Designing an antibody against a Hymenobacter DUF551 protein

The target is a DUF551 domain-containing protein from Hymenobacter: MPPVTTPLWIARAQQLPQPNQQVLVYVPTSWLEITVATYKPTNASKSAHMFVTPDPRGVDRYVKGVTHWMPLPAPPELTNPT

The starting antibody Fv, numbered sequentially along each chain, is: VH: EVQLVESGGGLVQPKGSLKLSCAASGFTFSKHLMNWVRQAPGKGLEWVARIFNKLLDYVTYYADSVKDRFTISRDDSQSMLYLQMNNLKTEDTAMYYCVRNNMRYWGQGTSVTVSS VL: DIQMTQSPASLSASVGETVTITCRASGNIDNELAWFQQKQGKSPQLLVYNANSLADGVPSRFSGSGSGTQYSLKINSLQPEDFGSYYCQHIYKNSTTFGGGTKLEIK

Every structure and outcome here is a computer prediction, and none is a laboratory measurement.

We begin with L to H at heavy-chain position 56, in CDR-H2. In silico it ties with its parent, the best design so far, which we keep. Leucine rests against target P28, and histidine reaches T67 as well. But heavy-chain N53 and N102 lose hydrogen bonds to target Y26 and the W31 backbone, so gains and losses may cancel.

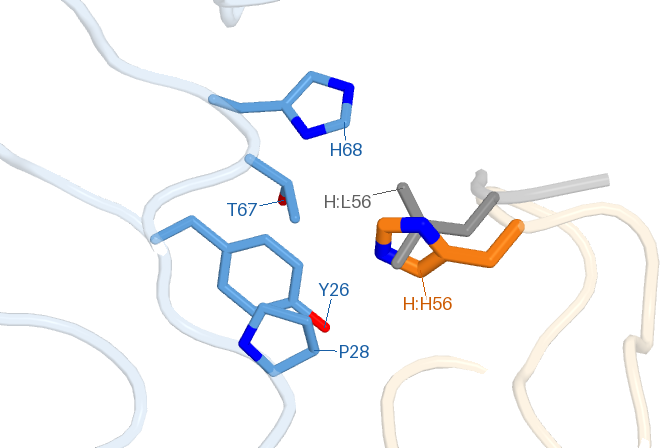
L to H at heavy-chain 56 near target Y26, P28, T67 and H68, with the old side chain gray, the new orange and the target blue. The close-ups each come from a single predicted structure, whose polar contacts are dashed; the discussion ignores those that don't recur across predictions.

The second trial changes light-chain A to L at position 34 and Y to E at position 49. It underperforms badly in silico, with no reliable binding mode, so the parent stays. A34 only grazes target W31, while framework residue Y49 lies against it. Leucine may crowd the tryptophan, or glutamate may be a poor substitute for an aromatic neighbor.

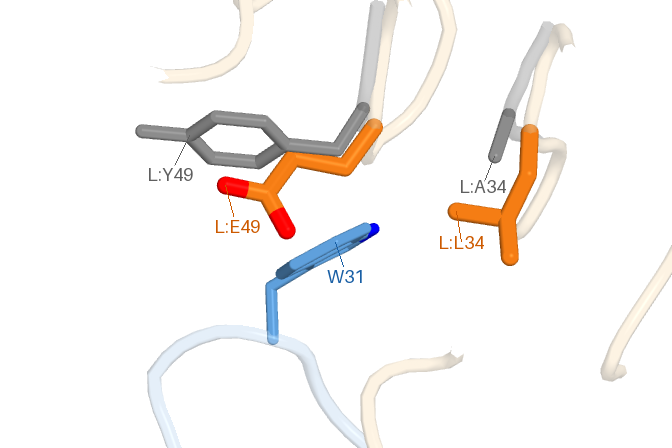
Light-chain A to L at 34 and Y to E at 49, overlaid on the parent's pose near target W31.

Next comes L to F at heavy-chain position 55, which underperforms and is dropped. Leucine sits against target Y26 and H68, whereas the phenylalanine variant cannot be placed with confidence. Perhaps the rigid ring is too bulky there.

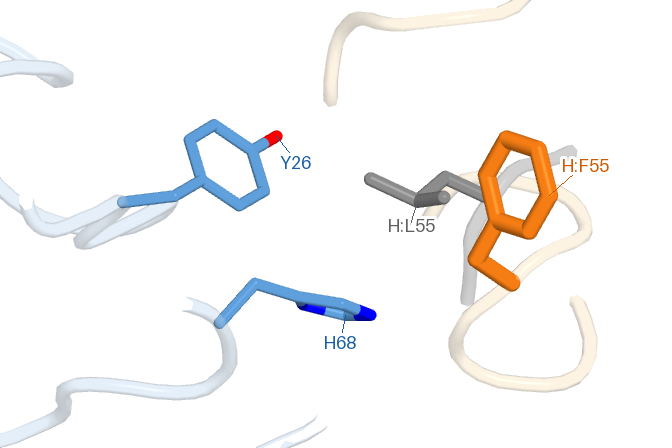
L to F at heavy-chain 55, beside target Y26 and H68.

Now take N to S at heavy-chain position 101 with N to Y at light-chain position 31. The pair outperforms in silico and becomes the parent. Serine, in CDR-H3, keeps the hydrogen bond to target E33 but gives up one to the P28 backbone. Tyrosine, in CDR-L1, lies against target D55 and P56, where asparagine only brushed R61. Heavy-chain L33 and F52 gain packing on target T29 and P28, respectively. The added packing may outweigh the losses, which include light-chain D30's salt bridge to target K64, but neither mutation can take the credit alone.

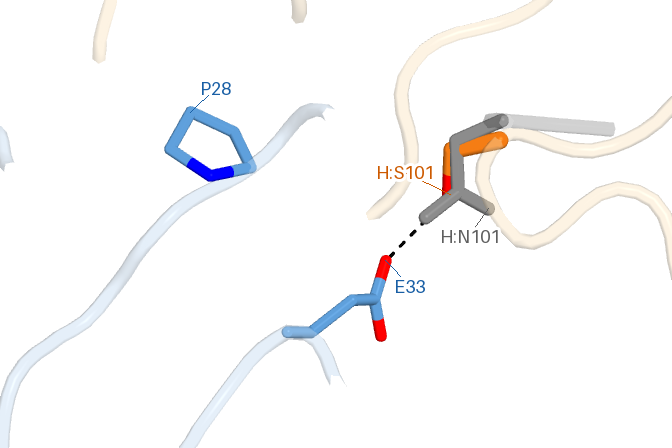
N to S at heavy-chain 101, with target P28 and E33.

With Y to R at light-chain position 49, the design heavily underperforms and is discarded. Tyrosine covers target W31 and L32, and arginine yields no dependable pose. Both charged replacements have now fared poorly, suggesting that this greasy patch prefers an uncharged ring.

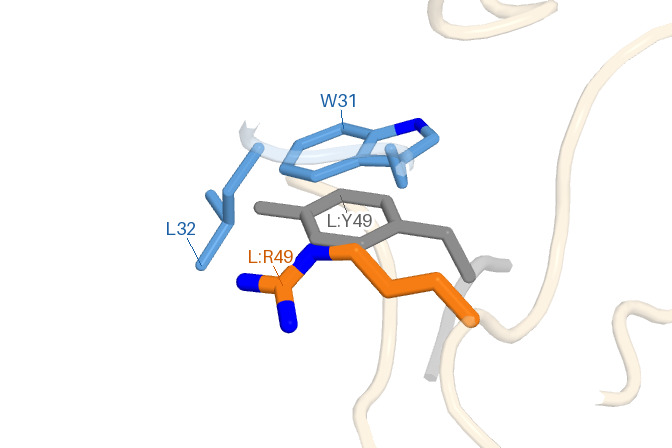
Y to R at light-chain 49, with target W31 and L32.

The sixth trial makes four heavy-chain mutations: R to T at position 50, F to W at 52, S to N at 101 and N to I at 102. It underperforms severely, and the parent stands. These positions line the target loop from P28 to E33, with F52 against P28 and T29. Larger side chains may crowd that loop, but without a trustworthy complex the cause is unresolved.

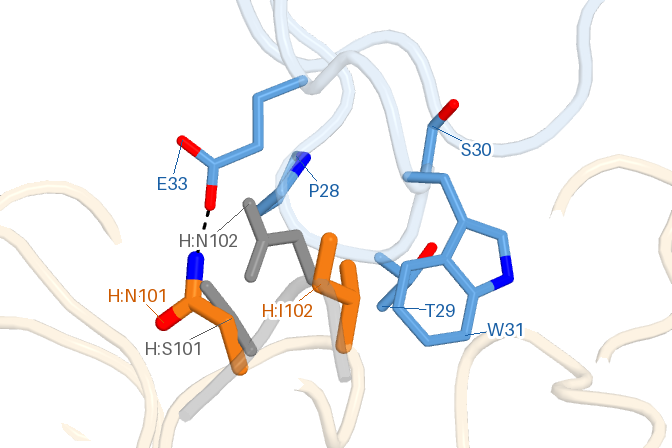
Heavy-chain S to N at 101 and N to I at 102, with target P28, T29, S30, W31 and E33.

On its own, N to V at heavy-chain position 102 underperforms and is not kept. Asparagine touches target W31, and valine adds T29 and S30, while heavy-chain L33 loses T29. Broader contact need not help, and the branched side chain may disturb its neighbors' fit.

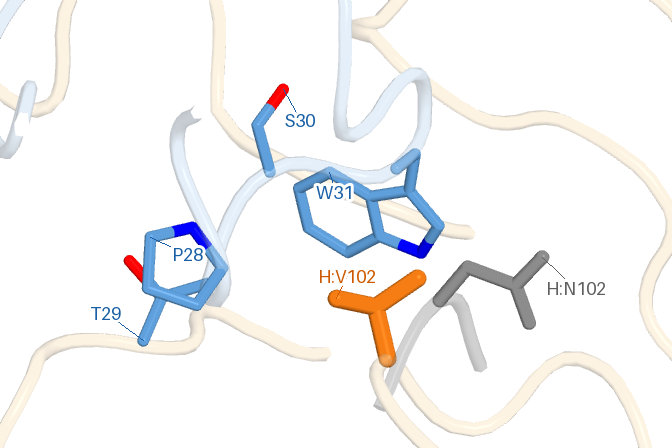
N to V at heavy-chain 102, with target P28, T29, S30 and W31.

We then combine heavy-chain K to V at position 31 and L to Q at 56 with light-chain Y to H at 31 and A to L at 34. This falls far below the parent in silico and is set aside. In the parent, L56 meets target P28 and T67, Y31 meets D55 and P56, and A34 meets W31. The variant has no credible pose. Leucine at 34 again accompanies a large drop, though never alone.

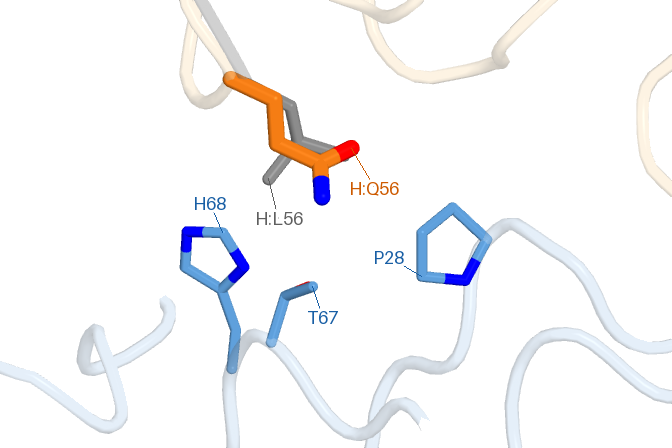
L to Q at heavy-chain 56, with target P28, T67 and H68.

Trial nine joins L to P at heavy-chain position 55 with light-chain Y to K at 31, N to T at 50 and I to L at 91. It underperforms sharply, leaving the parent in place. L55 had been touching target H68, and I91 both T29 and W31. Proline could distort CDR-H2 and lysine removes a packing ring, but the complex is too uncertain to assign blame.

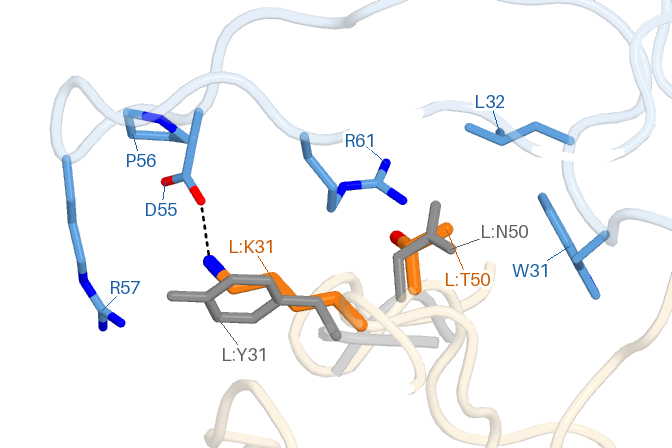
Light-chain Y to K at 31 and N to T at 50, with target W31, L32, D55, P56, R57 and R61.

What about N to G at heavy-chain position 102? It outperforms in silico and is carried forward. Glycine gives up asparagine's packing on target W31 and only skims S30, W31 and E33. However, heavy-chain M103 now reaches W31, and heavy-chain N53 regains its hydrogen bond to target Y26. Removing the side chain probably gives the loop room or flexibility to settle.

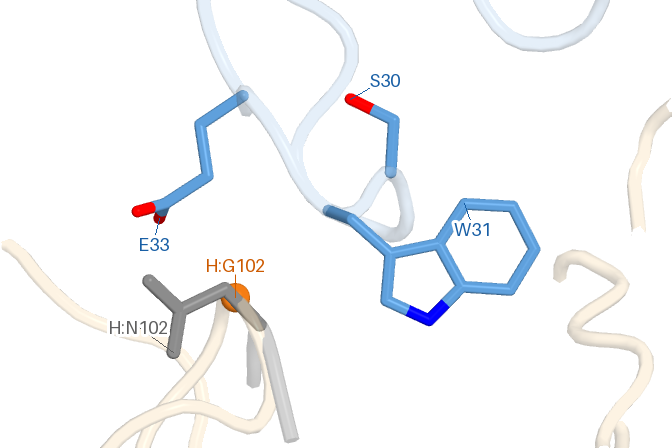
N to G at heavy-chain 102, with target S30, W31 and E33.

The next trial combines M to Y at heavy-chain position 103 with light-chain D to E at 30, N to D at 52 and K to R at 93. Together they outperform, giving us a new parent. Tyrosine keeps methionine's contact with target W31. Where D30 leaned on target R61, the longer glutamate forms a hydrogen bond to H49 and a salt bridge to K64. D52, replacing an asparagine that brushed target P56, forms a salt bridge with R61. Position 93 stays peripheral, and light-chain Y31 leaves target D55 and P56. Matching acids to this basic patch plausibly helps, though no mutation is isolated.

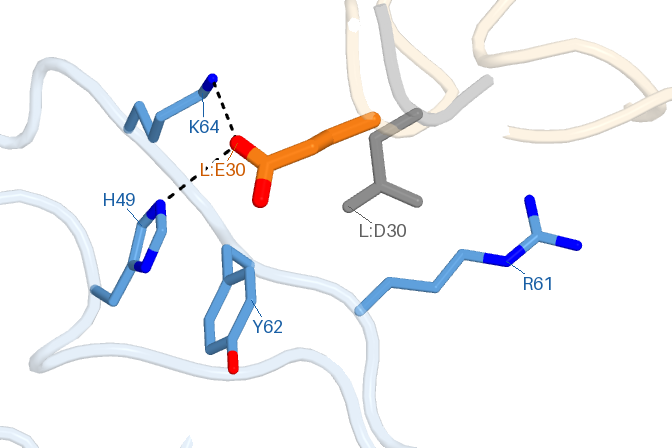
D to E at light-chain 30, with target H49, R61, Y62 and K64.

Now we try F to Y at heavy-chain position 52 and Q to W at light-chain position 89. The pair underperforms by a wide margin and is dropped. Tyrosine holds target P28 but loses T29. Glutamine both hydrogen-bonds to and packs against target W31, while tryptophan makes no consistent target contact. Heavy-chain R104 also loses its bond to the W31 backbone, and light-chain E30 its polar contacts, suggesting that added bulk shifts the interface.

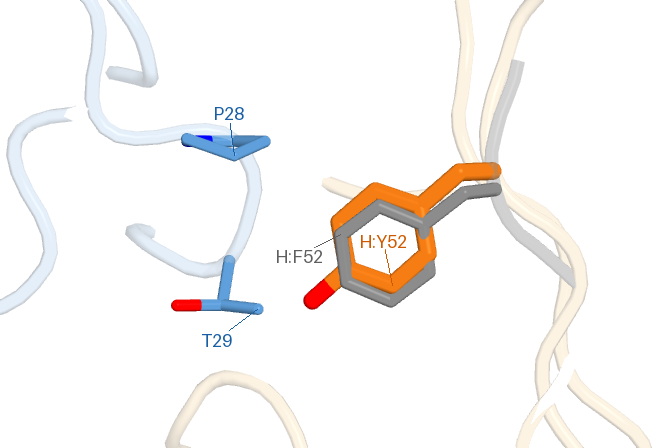
F to Y at heavy-chain 52, with target P28 and T29.

Pairing L to F at heavy-chain position 55 with Y to T at light-chain position 49 also greatly underperforms, so the parent remains. No convincing pose emerges. Phenylalanine already did poorly alone beside target Y26 and H68, and threonine is probably too short to cover W31 and L32.

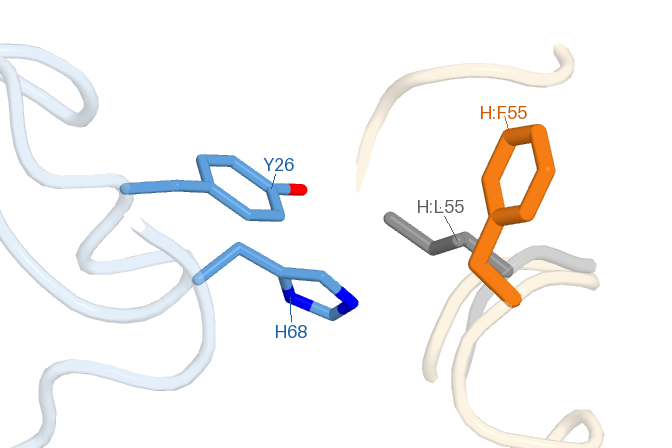
L to F at heavy-chain 55, overlaid on the parent's pose near target Y26 and H68.

Trial fourteen makes heavy-chain L to G at position 33 and Y to M at 103, plus light-chain E to D at 30 and I to V at 91. It strongly underperforms in silico and is not adopted. Methionine and valine keep their predecessors' partners, but glycine abandons target P28 and T29. Aspartate retains the salt bridge to target K64 without the bond to H49. Heavy-chain S101 loses target E33 too. Shrinking several side chains together may loosen the fit.

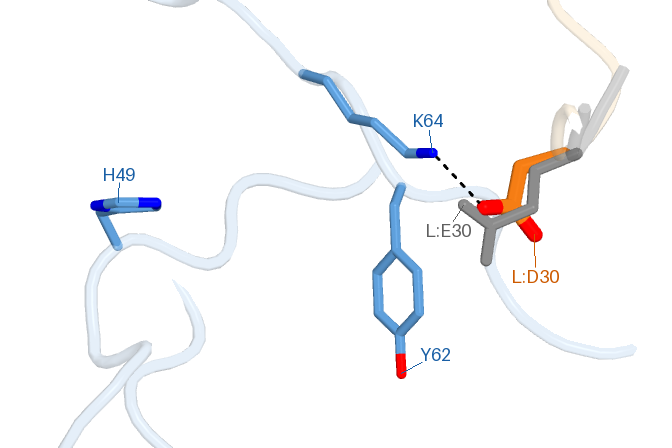
E to D at light-chain 30, with target H49, Y62 and K64.

Changing S to H at heavy-chain position 101 underperforms markedly, and we keep serine. Histidine trades the hydrogen bond to target E33 for one to the T29 backbone. Heavy-chain L33 loses T29, and heavy-chain Y103 and R104 lose their hold on target W31. The ring seems too large for this spot.

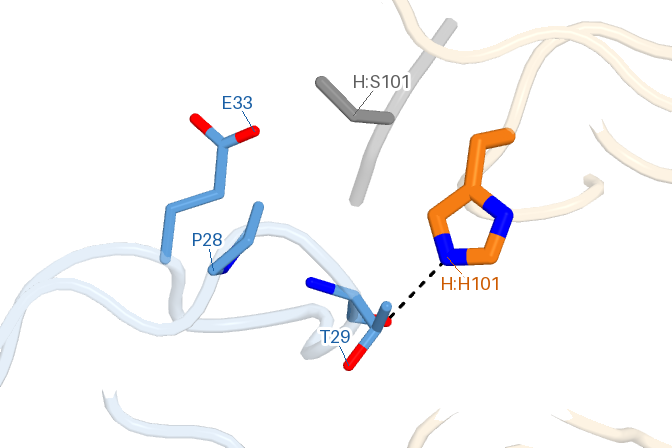
S to H at heavy-chain 101, with target P28, T29 and E33.

Next are G to K at heavy-chain position 102 and Y to A at light-chain position 31. This variant underperforms steeply and is discarded. Lysine gains a salt bridge to target E33 and contacts with W31, but heavy-chain S101 and Y103 lose those same partners. Alanine also surrenders most of tyrosine's contact with target R61. Either change could be responsible, and a new salt bridge is evidently no guarantee.

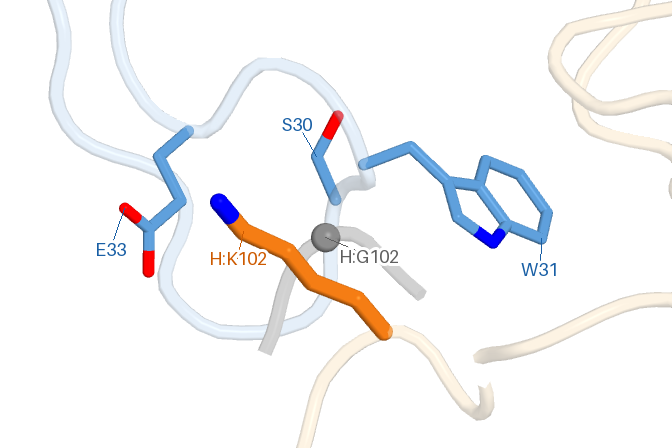
G to K at heavy-chain 102, with target S30, W31 and E33.

With E to T at light-chain position 32, the design drastically underperforms in silico, and the parent holds. Glutamate lies along target K64 and forms a salt bridge with it. Threonine lacks both the reach and the charge, which may be why no reliable pose is found.

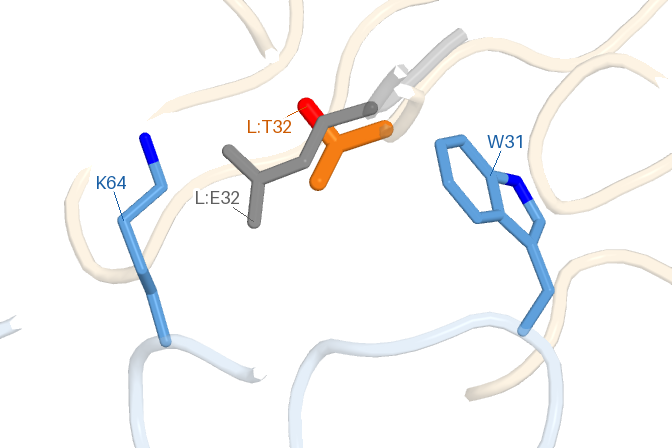
E to T at light-chain 32, overlaid on the parent's pose near target W31 and K64.

The overall best is the design from trial eleven. It far outperforms the start in silico, although its predicted interface is only moderately confident. It carries heavy-chain S101, G102 and Y103, and light-chain E30, Y31, D52 and R93.

Its sequence is: VH: EVQLVESGGGLVQPKGSLKLSCAASGFTFSKHLMNWVRQAPGKGLEWVARIFNKLLDYVTYYADSVKDRFTISRDDSQSMLYLQMNNLKTEDTAMYYCVRSGYRYWGQGTSVTVSS VL: DIQMTQSPASLSASVGETVTITCRASGNIEYELAWFQQKQGKSPQLLVYNADSLADGVPSRFSGSGSGTQYSLKINSLQPEDFGSYYCQHIYRNSTTFGGGTKLEIK

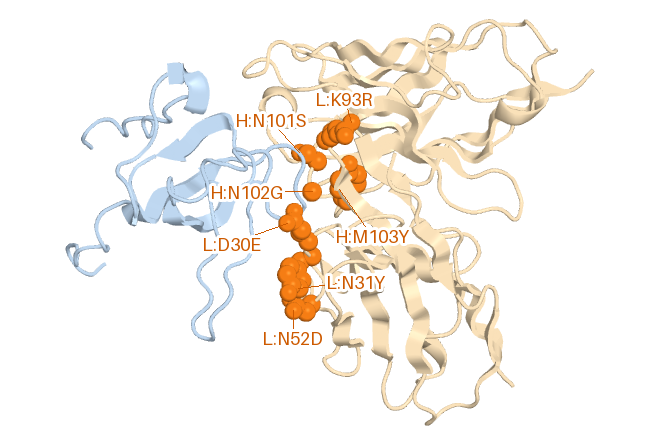
The final complex, with the target pale blue, the binder pale orange and side chains that differ from the start as orange spheres.

So what does this target want? The predictions favor a close fit around its W31, supplied by heavy-chain Y103 and R104 and light-chain A34, Y49, Q89 and I91, with the aromatic ring at 49 preserved. They favor hydrophobic heavy-chain L33, F52 and L55 along target P28, T29, Y26 and H68, while position 56 tolerates histidine. In CDR-H3, they prefer a small hydrogen-bond donor at 101 for target E33, and glycine at 102. Facing target K64 and R61, they favor acids at light-chain 30, 32 and 52, with the clearest evidence for E32. They disfavor charge at light-chain 49, extra bulk at heavy-chain 55, 101 and 102, and new contacts that come at the expense of a neighbor's.